User: My target is the ryanodine receptor Ryr from Marinilabiliales, possibly a single domain of it, and my binder is a nanobody. What is the site like?

Target: MNEKLDTKLIELIAEKIHEKWMQKRIEEGWTFGPERNDTKKQNPCLIPYRDLPDSEKEYDRASARETLDALHELGFQVIKRSDKHSKL

Starting nanobody: QVQLQESGGGLVQAGGSLRLSCAASGQTSNIFLMGWFRQAPGKEREFVALIGQSGGSTYYADSVQGRFTISRDNAETTVYLQMNSLKPEDTAVYYCAALVPRPGLHRDFDTYWGQGTQVTVSS

The two are predicted to dock like this:
Amino acid sequence: MNEKLDTKLIELIAEKIHEKWMQKRIEEGWTFGPERNDTKKQNPCLIPYRDLPDSEKEYDRASARETLDALHELGFQVIKRSDKHSKL
Amino acid sequence: QVQLQESGGGLVQAGGSLRLSCAASGQTSNIFLMGWFRQAPGKEREFVALIGQSGGSTYYADSVQGRFTISRDNAETTVYLQMNSLKPEDTAVYYCAALVPRPGLHRDFDTYWGQGTQVTVSS
Repeated sequence: MNEKLDTKLIELIAEKIHEKWMQKRIEEGWTFGPERNDTKKQNPCLIPYRDLPDSEKEYDRASARETLDALHELGFQVIKRSDKHSKL
Repeated sequence: QVQLQESGGGLVQAGGSLRLSCAASGQTSNIFLMGWFRQAPGKEREFVALIGQSGGSTYYADSVQGRFTISRDNAETTVYLQMNSLKPEDTAVYYCAALVPRPGLHRDFDTYWGQGTQVTVSS
């Protein structure tokens, strides 16, 4: 495995983490607002991952990395199903 | 610190067009979203349009979709709102906004506002 593949996986997981956070907030009645307001349930991060500032994306990337590290420490490995035919 | 200066407001007949501009100055390198909000008398400020960084998405309120177009000149950190097919309901003070991440705070931003520019649409 090369570092580019690991980086891409981290980015995909980070996007999924953000999407799930948004889905949960929306289900709870939150909407986009230009300023965070917990009383009105408004948050400026209720936008697609690709439009987040890099500093916000890095929170999700860190969570993704920590999760992958924990899986390896627990004796698991992650294999992409389509890579079984030497896709690298 | 970011300063925003709107221009281009005015009086226009229904069906007409206006183009608003917003120039950002100061520490603009961390601006990741810019856009427009508006406030009609006696109403809360409401979202109109947002634009992301270069290559980013544009977002529009349902009430302006298809009539307004937001664009950005990243070299000068200037955002434009082309408003076509204007209606009396579009009458409001239009505010430019710029969103900047707050270092060390997750999911919380600094938002800078302009002083606003009046748009009045007569029937």

Reply: The target's site spans helices and loops, combining nonpolar residues such as W21, P34, C45 and P53 with charged ones such as R36, D51 and E56. Numbering runs sequentially along each chain, without an antibody scheme. Every structure and effect here is computed, and none is confirmed by experiment. Each nanobody mutant is compared with the parent sequence, meaning the best design so far.

User: In CDR3, L99 grazes target P34 and P44, and D108 rests against target R36. Tell me if L99H/D108S compromises binding.

Reply: Yes, predicted binding is compromised. The mutant has no reliable pose, so contacts cannot show which replacement is responsible.

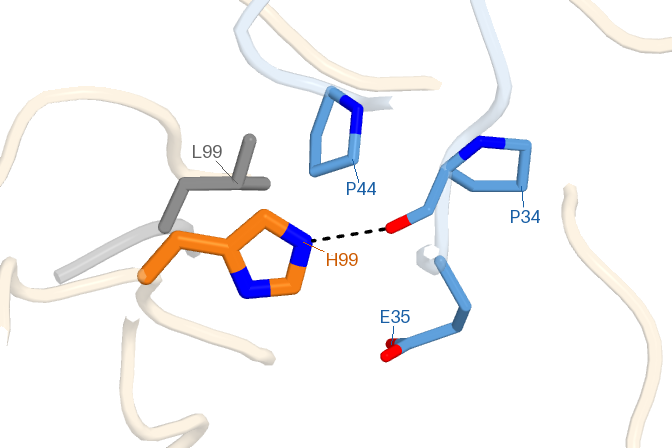
L99H near target P34, E35 and P44, with the old side chain gray, the new one orange and target residues blue. These views use one predicted model apiece and draw its polar contacts as dashes; the description keeps to bonds found in a majority of the models.

User: S57 in CDR2 hydrogen-bonds to target R50 and D51. T111 in CDR3 lies against target P34 and E35, bonding to the P34 backbone. Is S57R/T111S a better binder than the parent sequence?

Reply: No, it is predicted to be poorer, and its placement is uncertain. Arginine may crowd the space near target R50, or serine may miss threonine's methyl group.

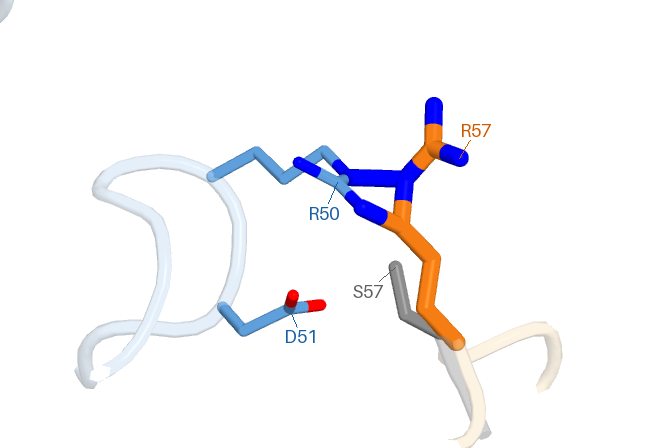
S57R beside target R50 and D51.

User: L50 in CDR2 touches target F32. R107 in CDR3 lies against target W21 and C45, with backbone hydrogen bonds to N43 and E56. How would L50I/R107W fare?

Reply: Likely on par with the parent sequence, which stays. I50 still touches target F32, while W107 adds target R36 and loses only the N43 bond. Other contacts come and go. Tryptophan's ring can apparently supply the packing of arginine's long side chain.

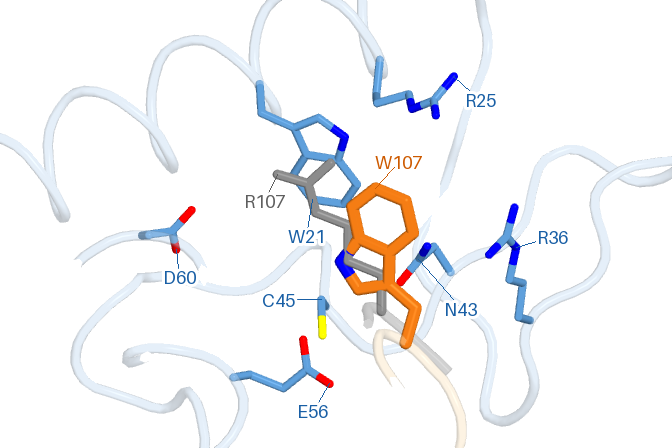
R107W among target W21, R36, N43, C45 and E56.

User: L105 in CDR3 only brushes target E56 and Y59. Changing it along with S57 and R107 gives S57W/L105E/R107I. Good or bad for binding?

Reply: Very bad, by prediction, with no dependable pose. Lost hydrogen bonds at 57, an acid near target E56 and a branched side chain at 107 could each contribute.

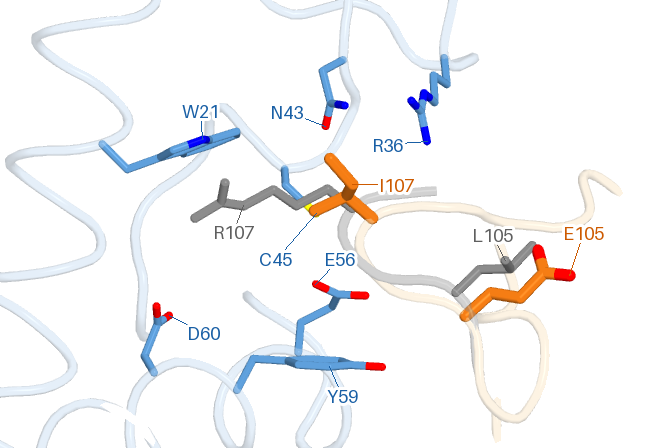
R107I and L105E with target W21, C45, E56 and Y59.

User: G52 in CDR2 hardly reaches target D51. How should G52N rank against the parent sequence?

Reply: Level with it in the predictions, so it is not kept. N52 meets target D51 and hydrogen-bonds to it, but the added contact brings no evident gain.

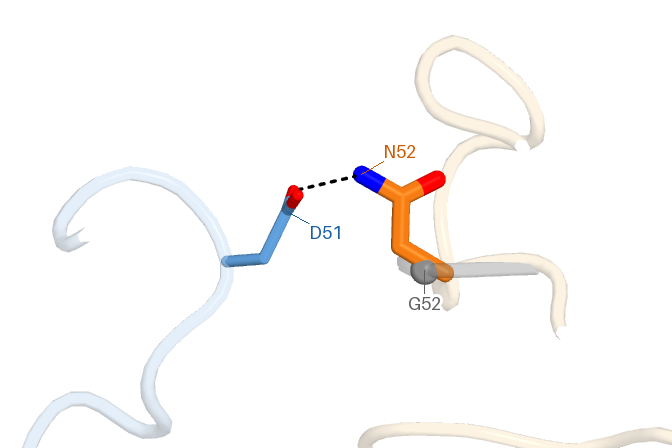
G52N beside target D51.

User: Back to D108, which leans on target R36. Tell me if D108P compromises binding.

Reply: Yes, severely, according to the prediction. No trustworthy pose emerges. Proline restricts the backbone and lacks an amide hydrogen, so it may distort CDR3.

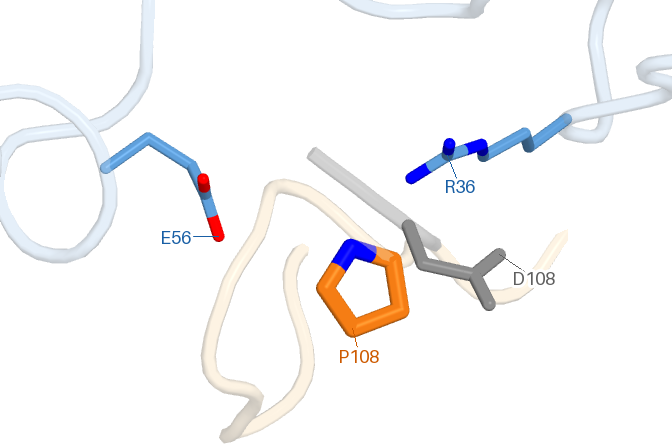
D108P near target R36 and E56.

User: G104 in CDR3 skims target Y59, while R107 sits against target W21 and C45, and T111 against P34 and E35. Is G104Y/R107H/T111Y a better binder?

Reply: No, it is expected to be poorer. Its pose is unresolved, leaving the effects of the three new rings unclear.

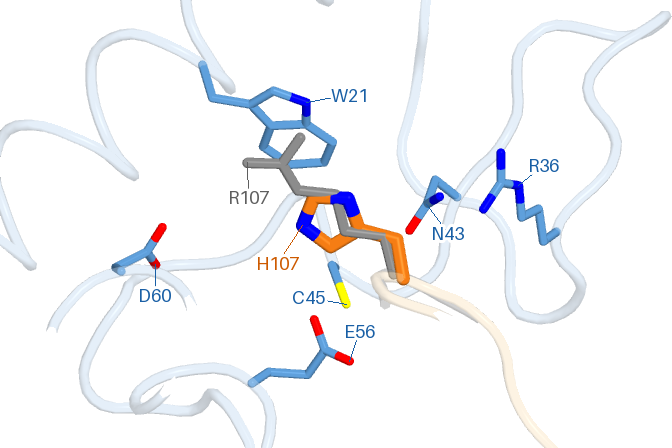
R107H among target W21, N43, C45 and E56.

User: Were the binder to carry only G104V, at that light contact with target Y59, how would it fare?

Reply: Likely worse than the parent sequence. There is no reliable pose to inspect, but the loop may need glycine's flexibility or small size here.

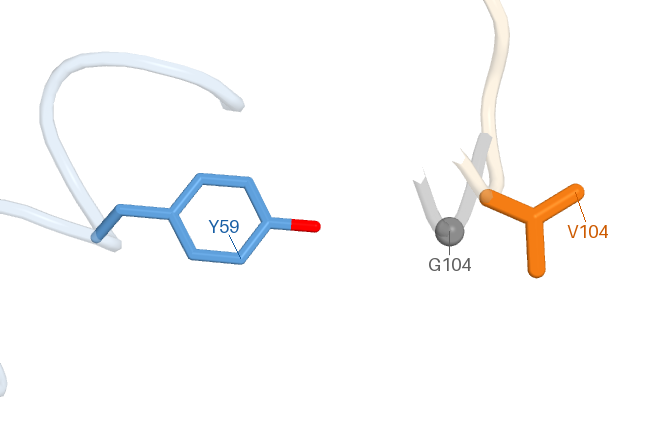
G104V beside target Y59.

User: P101 in CDR3 rests on target P53, and T111 on target P34 and E35. Good or bad for binding: P101L/T111I?

Reply: Predicted to be very bad, with no settled placement. Losing proline's rigidity might loosen the loop, although this mutant does not separate the two replacements.

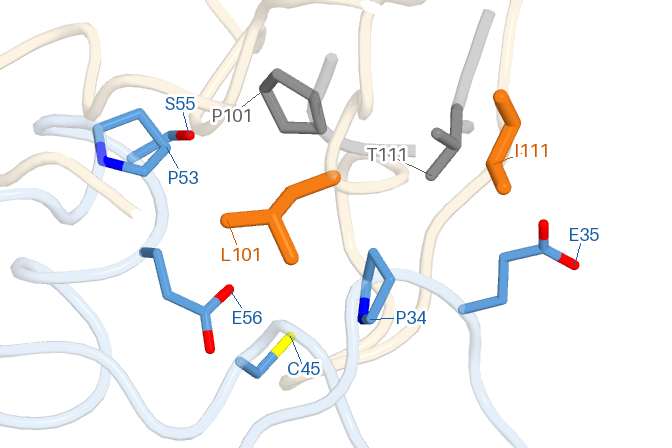
P101L and T111I with target P34, E35 and P53.

User: H106 in CDR3 hydrogen-bonds to target E56 and lies against target Y59. Where should H106R rank?

Reply: Above the parent sequence in predicted binding, so it takes over that role. R106 keeps the target Y59 contact, forms salt bridges with target E56 and D60, and adds a backbone hydrogen bond to target R36. Its length and positive charge probably suit this pair of acids better than a short, mostly neutral histidine.

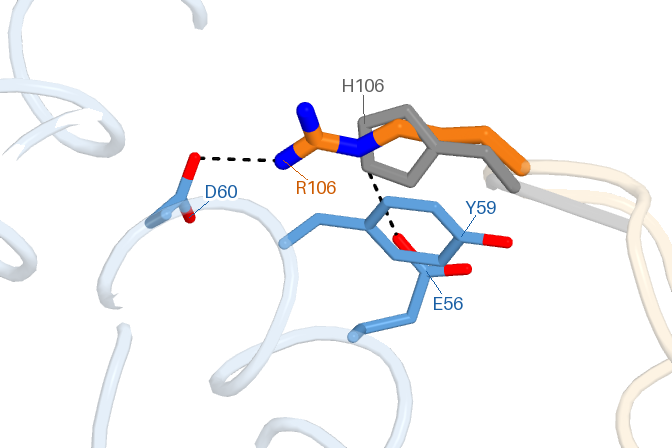
H106R with target E56, Y59 and D60.

User: In this parent sequence, G52 has no stable contact, L99 grazes target P34, and T111 now only brushes target E35. Tell me if G52N/L99I/T111I compromises binding.

Reply: It doesn't; it strengthens predicted binding, and all three replacements carry forward. N52 hydrogen-bonds to the target D51 backbone, I99 settles against target P34, and I111 against target E35. Binder E44 gains a salt bridge with target K40, while R106 loses its backbone bond to target R36. Closer packing by the isoleucines may help, but the credit cannot be divided.

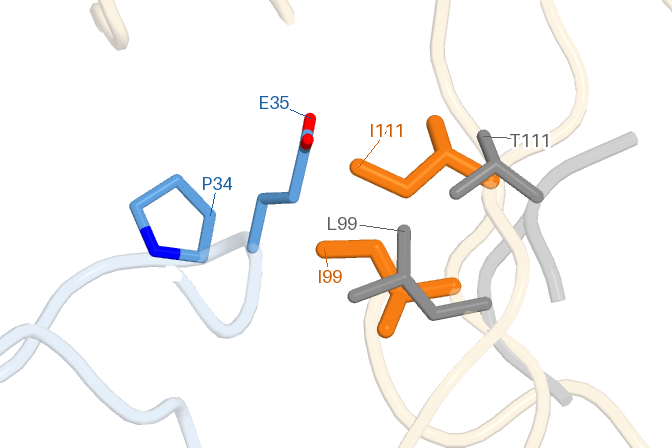
T111I and L99I with target P34 and E35.

User: S57 hydrogen-bonds to target D51, and L105 sits at the edge of target E56 and Y59. Is S57N/L105D the better binder?

Reply: No, it is modelled as poorer. N57 scarcely reaches target D51, and D105 stays peripheral. Binder N52 loses its bond to the target D51 backbone, and R106 its salt bridge with target E56. Asparagine may fit less well than serine, or the acidic patch may repel the aspartate.

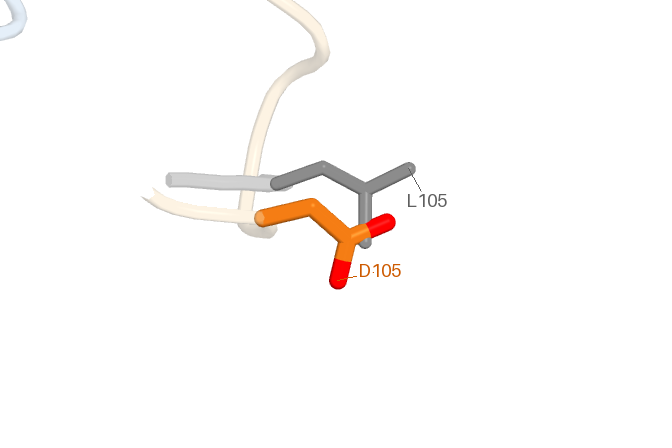
L105D, with no target residue near enough to be drawn.

User: I99 touches target P34, D108 touches target R36, and R106 pairs with target E56 and D60 while resting on Y59. How would I99D/R106Q/D108Y fare?

Reply: Likely far worse than the parent sequence, and without a credible pose. Glutamine cannot form salt bridges and aspartate is a poor partner for a proline ring, so either could contribute, as could the tyrosine.

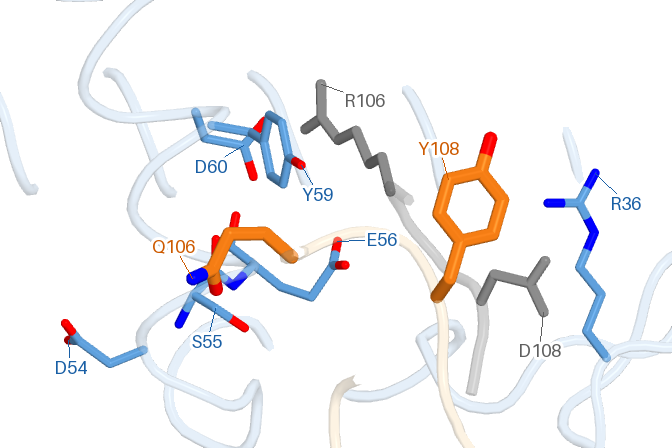
R106Q and D108Y laid onto the parent sequence's pose, near target R36, E56, Y59 and D60.

User: Neither G55 in CDR2 nor R102 in CDR3 touches the target consistently. Good or bad for binding: G55T/R102I?

Reply: Good, by prediction, and both join the parent sequence. T55 sits against target D51 and hydrogen-bonds to it, while I102 still makes no lasting contact. Another hydroxyl beside that acid is a plausible reason, though I102 could help indirectly.

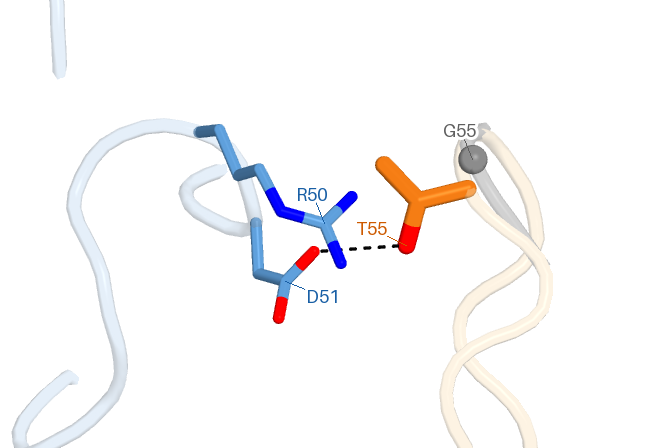
G55T beside target R50 and D51.

User: R107 still lies against target W21 and C45, with backbone bonds to N43 and E56. How should R107Y rank?

Reply: Level with the parent sequence in predicted binding, so arginine stays. Y107 keeps those contacts and adds a backbone bond to target R36, and binder R45 gains a salt bridge with target E35. As with tryptophan, packing seems to matter more here than charge.

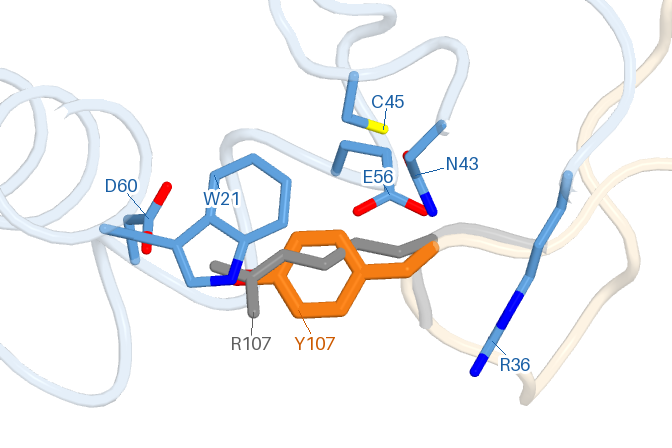
R107Y among target W21, R36, N43, C45 and E56.

User: D108 now forms a salt bridge with target R36 as well as resting against it. Tell me if D108F compromises binding.

Reply: No, predicted binding is intact, though the replacement is not adopted. F108 lies against target R36, and binder R45 pairs with target E35. R107 shifts a backbone bond from target N43 to R36, and binder F109 leaves target P53. The ring's contact with arginine may offset the lost salt bridge.

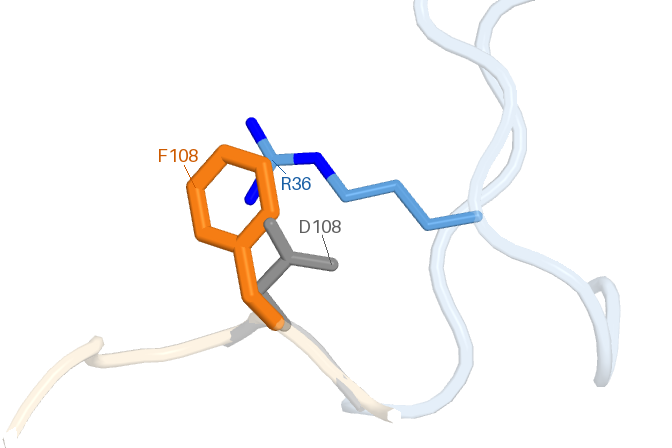
D108F beside target R36.

User: R106 bridges target E56 and D60, and R107 covers target W21 and C45. Is R106H/R107T a better binder than the parent sequence?

Reply: No, it is predicted to be much poorer. H106 touches target Y59 and hydrogen-bonds to target E56, but the salt bridges vanish, and binder F109 loses target P53. T107 keeps the old contacts and adds bonds to target R36, while binder G104 and L105 gain backbone bonds to target Y59. Given the earlier H106R result, the missing salt bridges probably explain part of the drop.

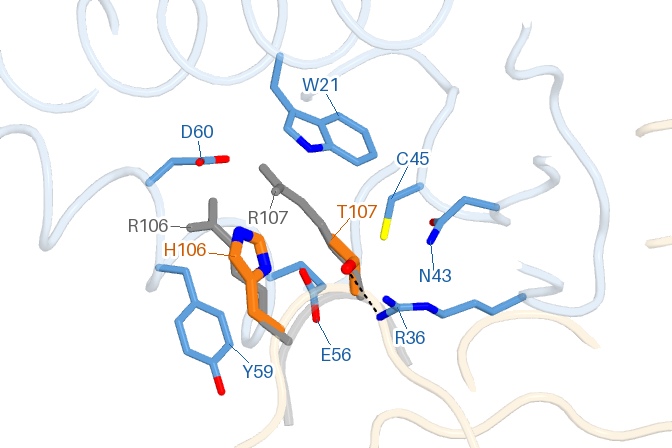
R107T and R106H with target W21, R36, C45, E56, Y59 and D60.

User: L50 now rests on target P34, and S57 bonds to target D51. Were the binder to carry L50K/S57F, how would it fare?

Reply: Likely far worse, with no dependable pose. Lysine may put charge into a nonpolar contact, and phenylalanine cannot supply serine's hydrogen bond.

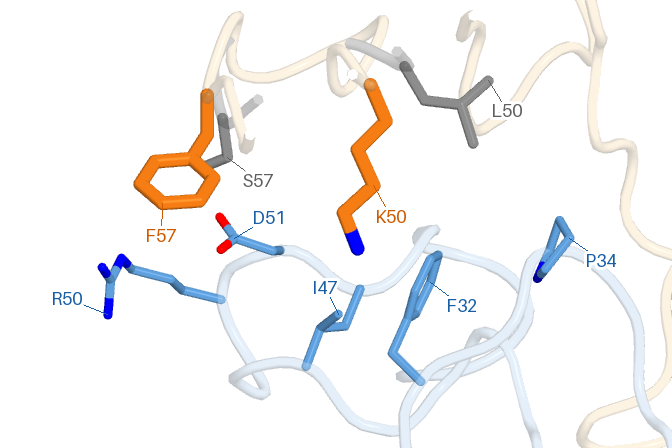
L50K and S57F with target F32, P34, I47, R50 and D51.

User: Which design comes out best, and what does this target want?

Reply: The best carries G52N/G55T/L99I/R102I/H106R/T111I. It is predicted to bind far better than the starting nanobody, with a confidently modelled interface.

Its sequence is: QVQLQESGGGLVQAGGSLRLSCAASGQTSNIFLMGWFRQAPGKEREFVALINQSTGSTYYADSVQGRFTISRDNAETTVYLQMNSLKPEDTAVYYCAAIVPIPGLRRDFDIYWGQGTQVTVSS

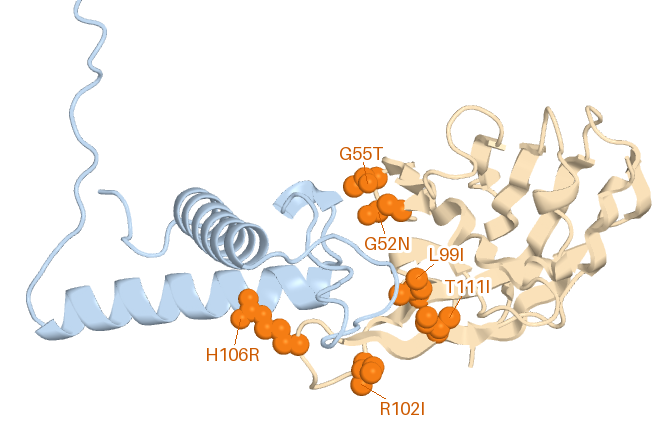
The whole final complex, with the target pale blue, the binder pale orange and side chains that differ from the start as orange spheres.

The predictions most clearly favor a long, positive side chain at binder 106, reaching target E56 and D60. They also favor compact hydrogen-bond donors, N52, T55 and S57, around target D51. Nonpolar packing completes the interface: binder L50 and I99 against target P34, P101 against P53, F109 against P44, C45 and P53, and I111 against E35. Binder 107 accepts arginine or a large aromatic over target W21 and C45, and 108 accepts aspartate or phenylalanine beside target R36.

The predictions disfavor proline at binder 108 and valine in place of G104. With less certainty, because these come only in combinations, they also argue against enlarging S57, replacing P101, putting charge at 50 or 99, and placing an acid at 105.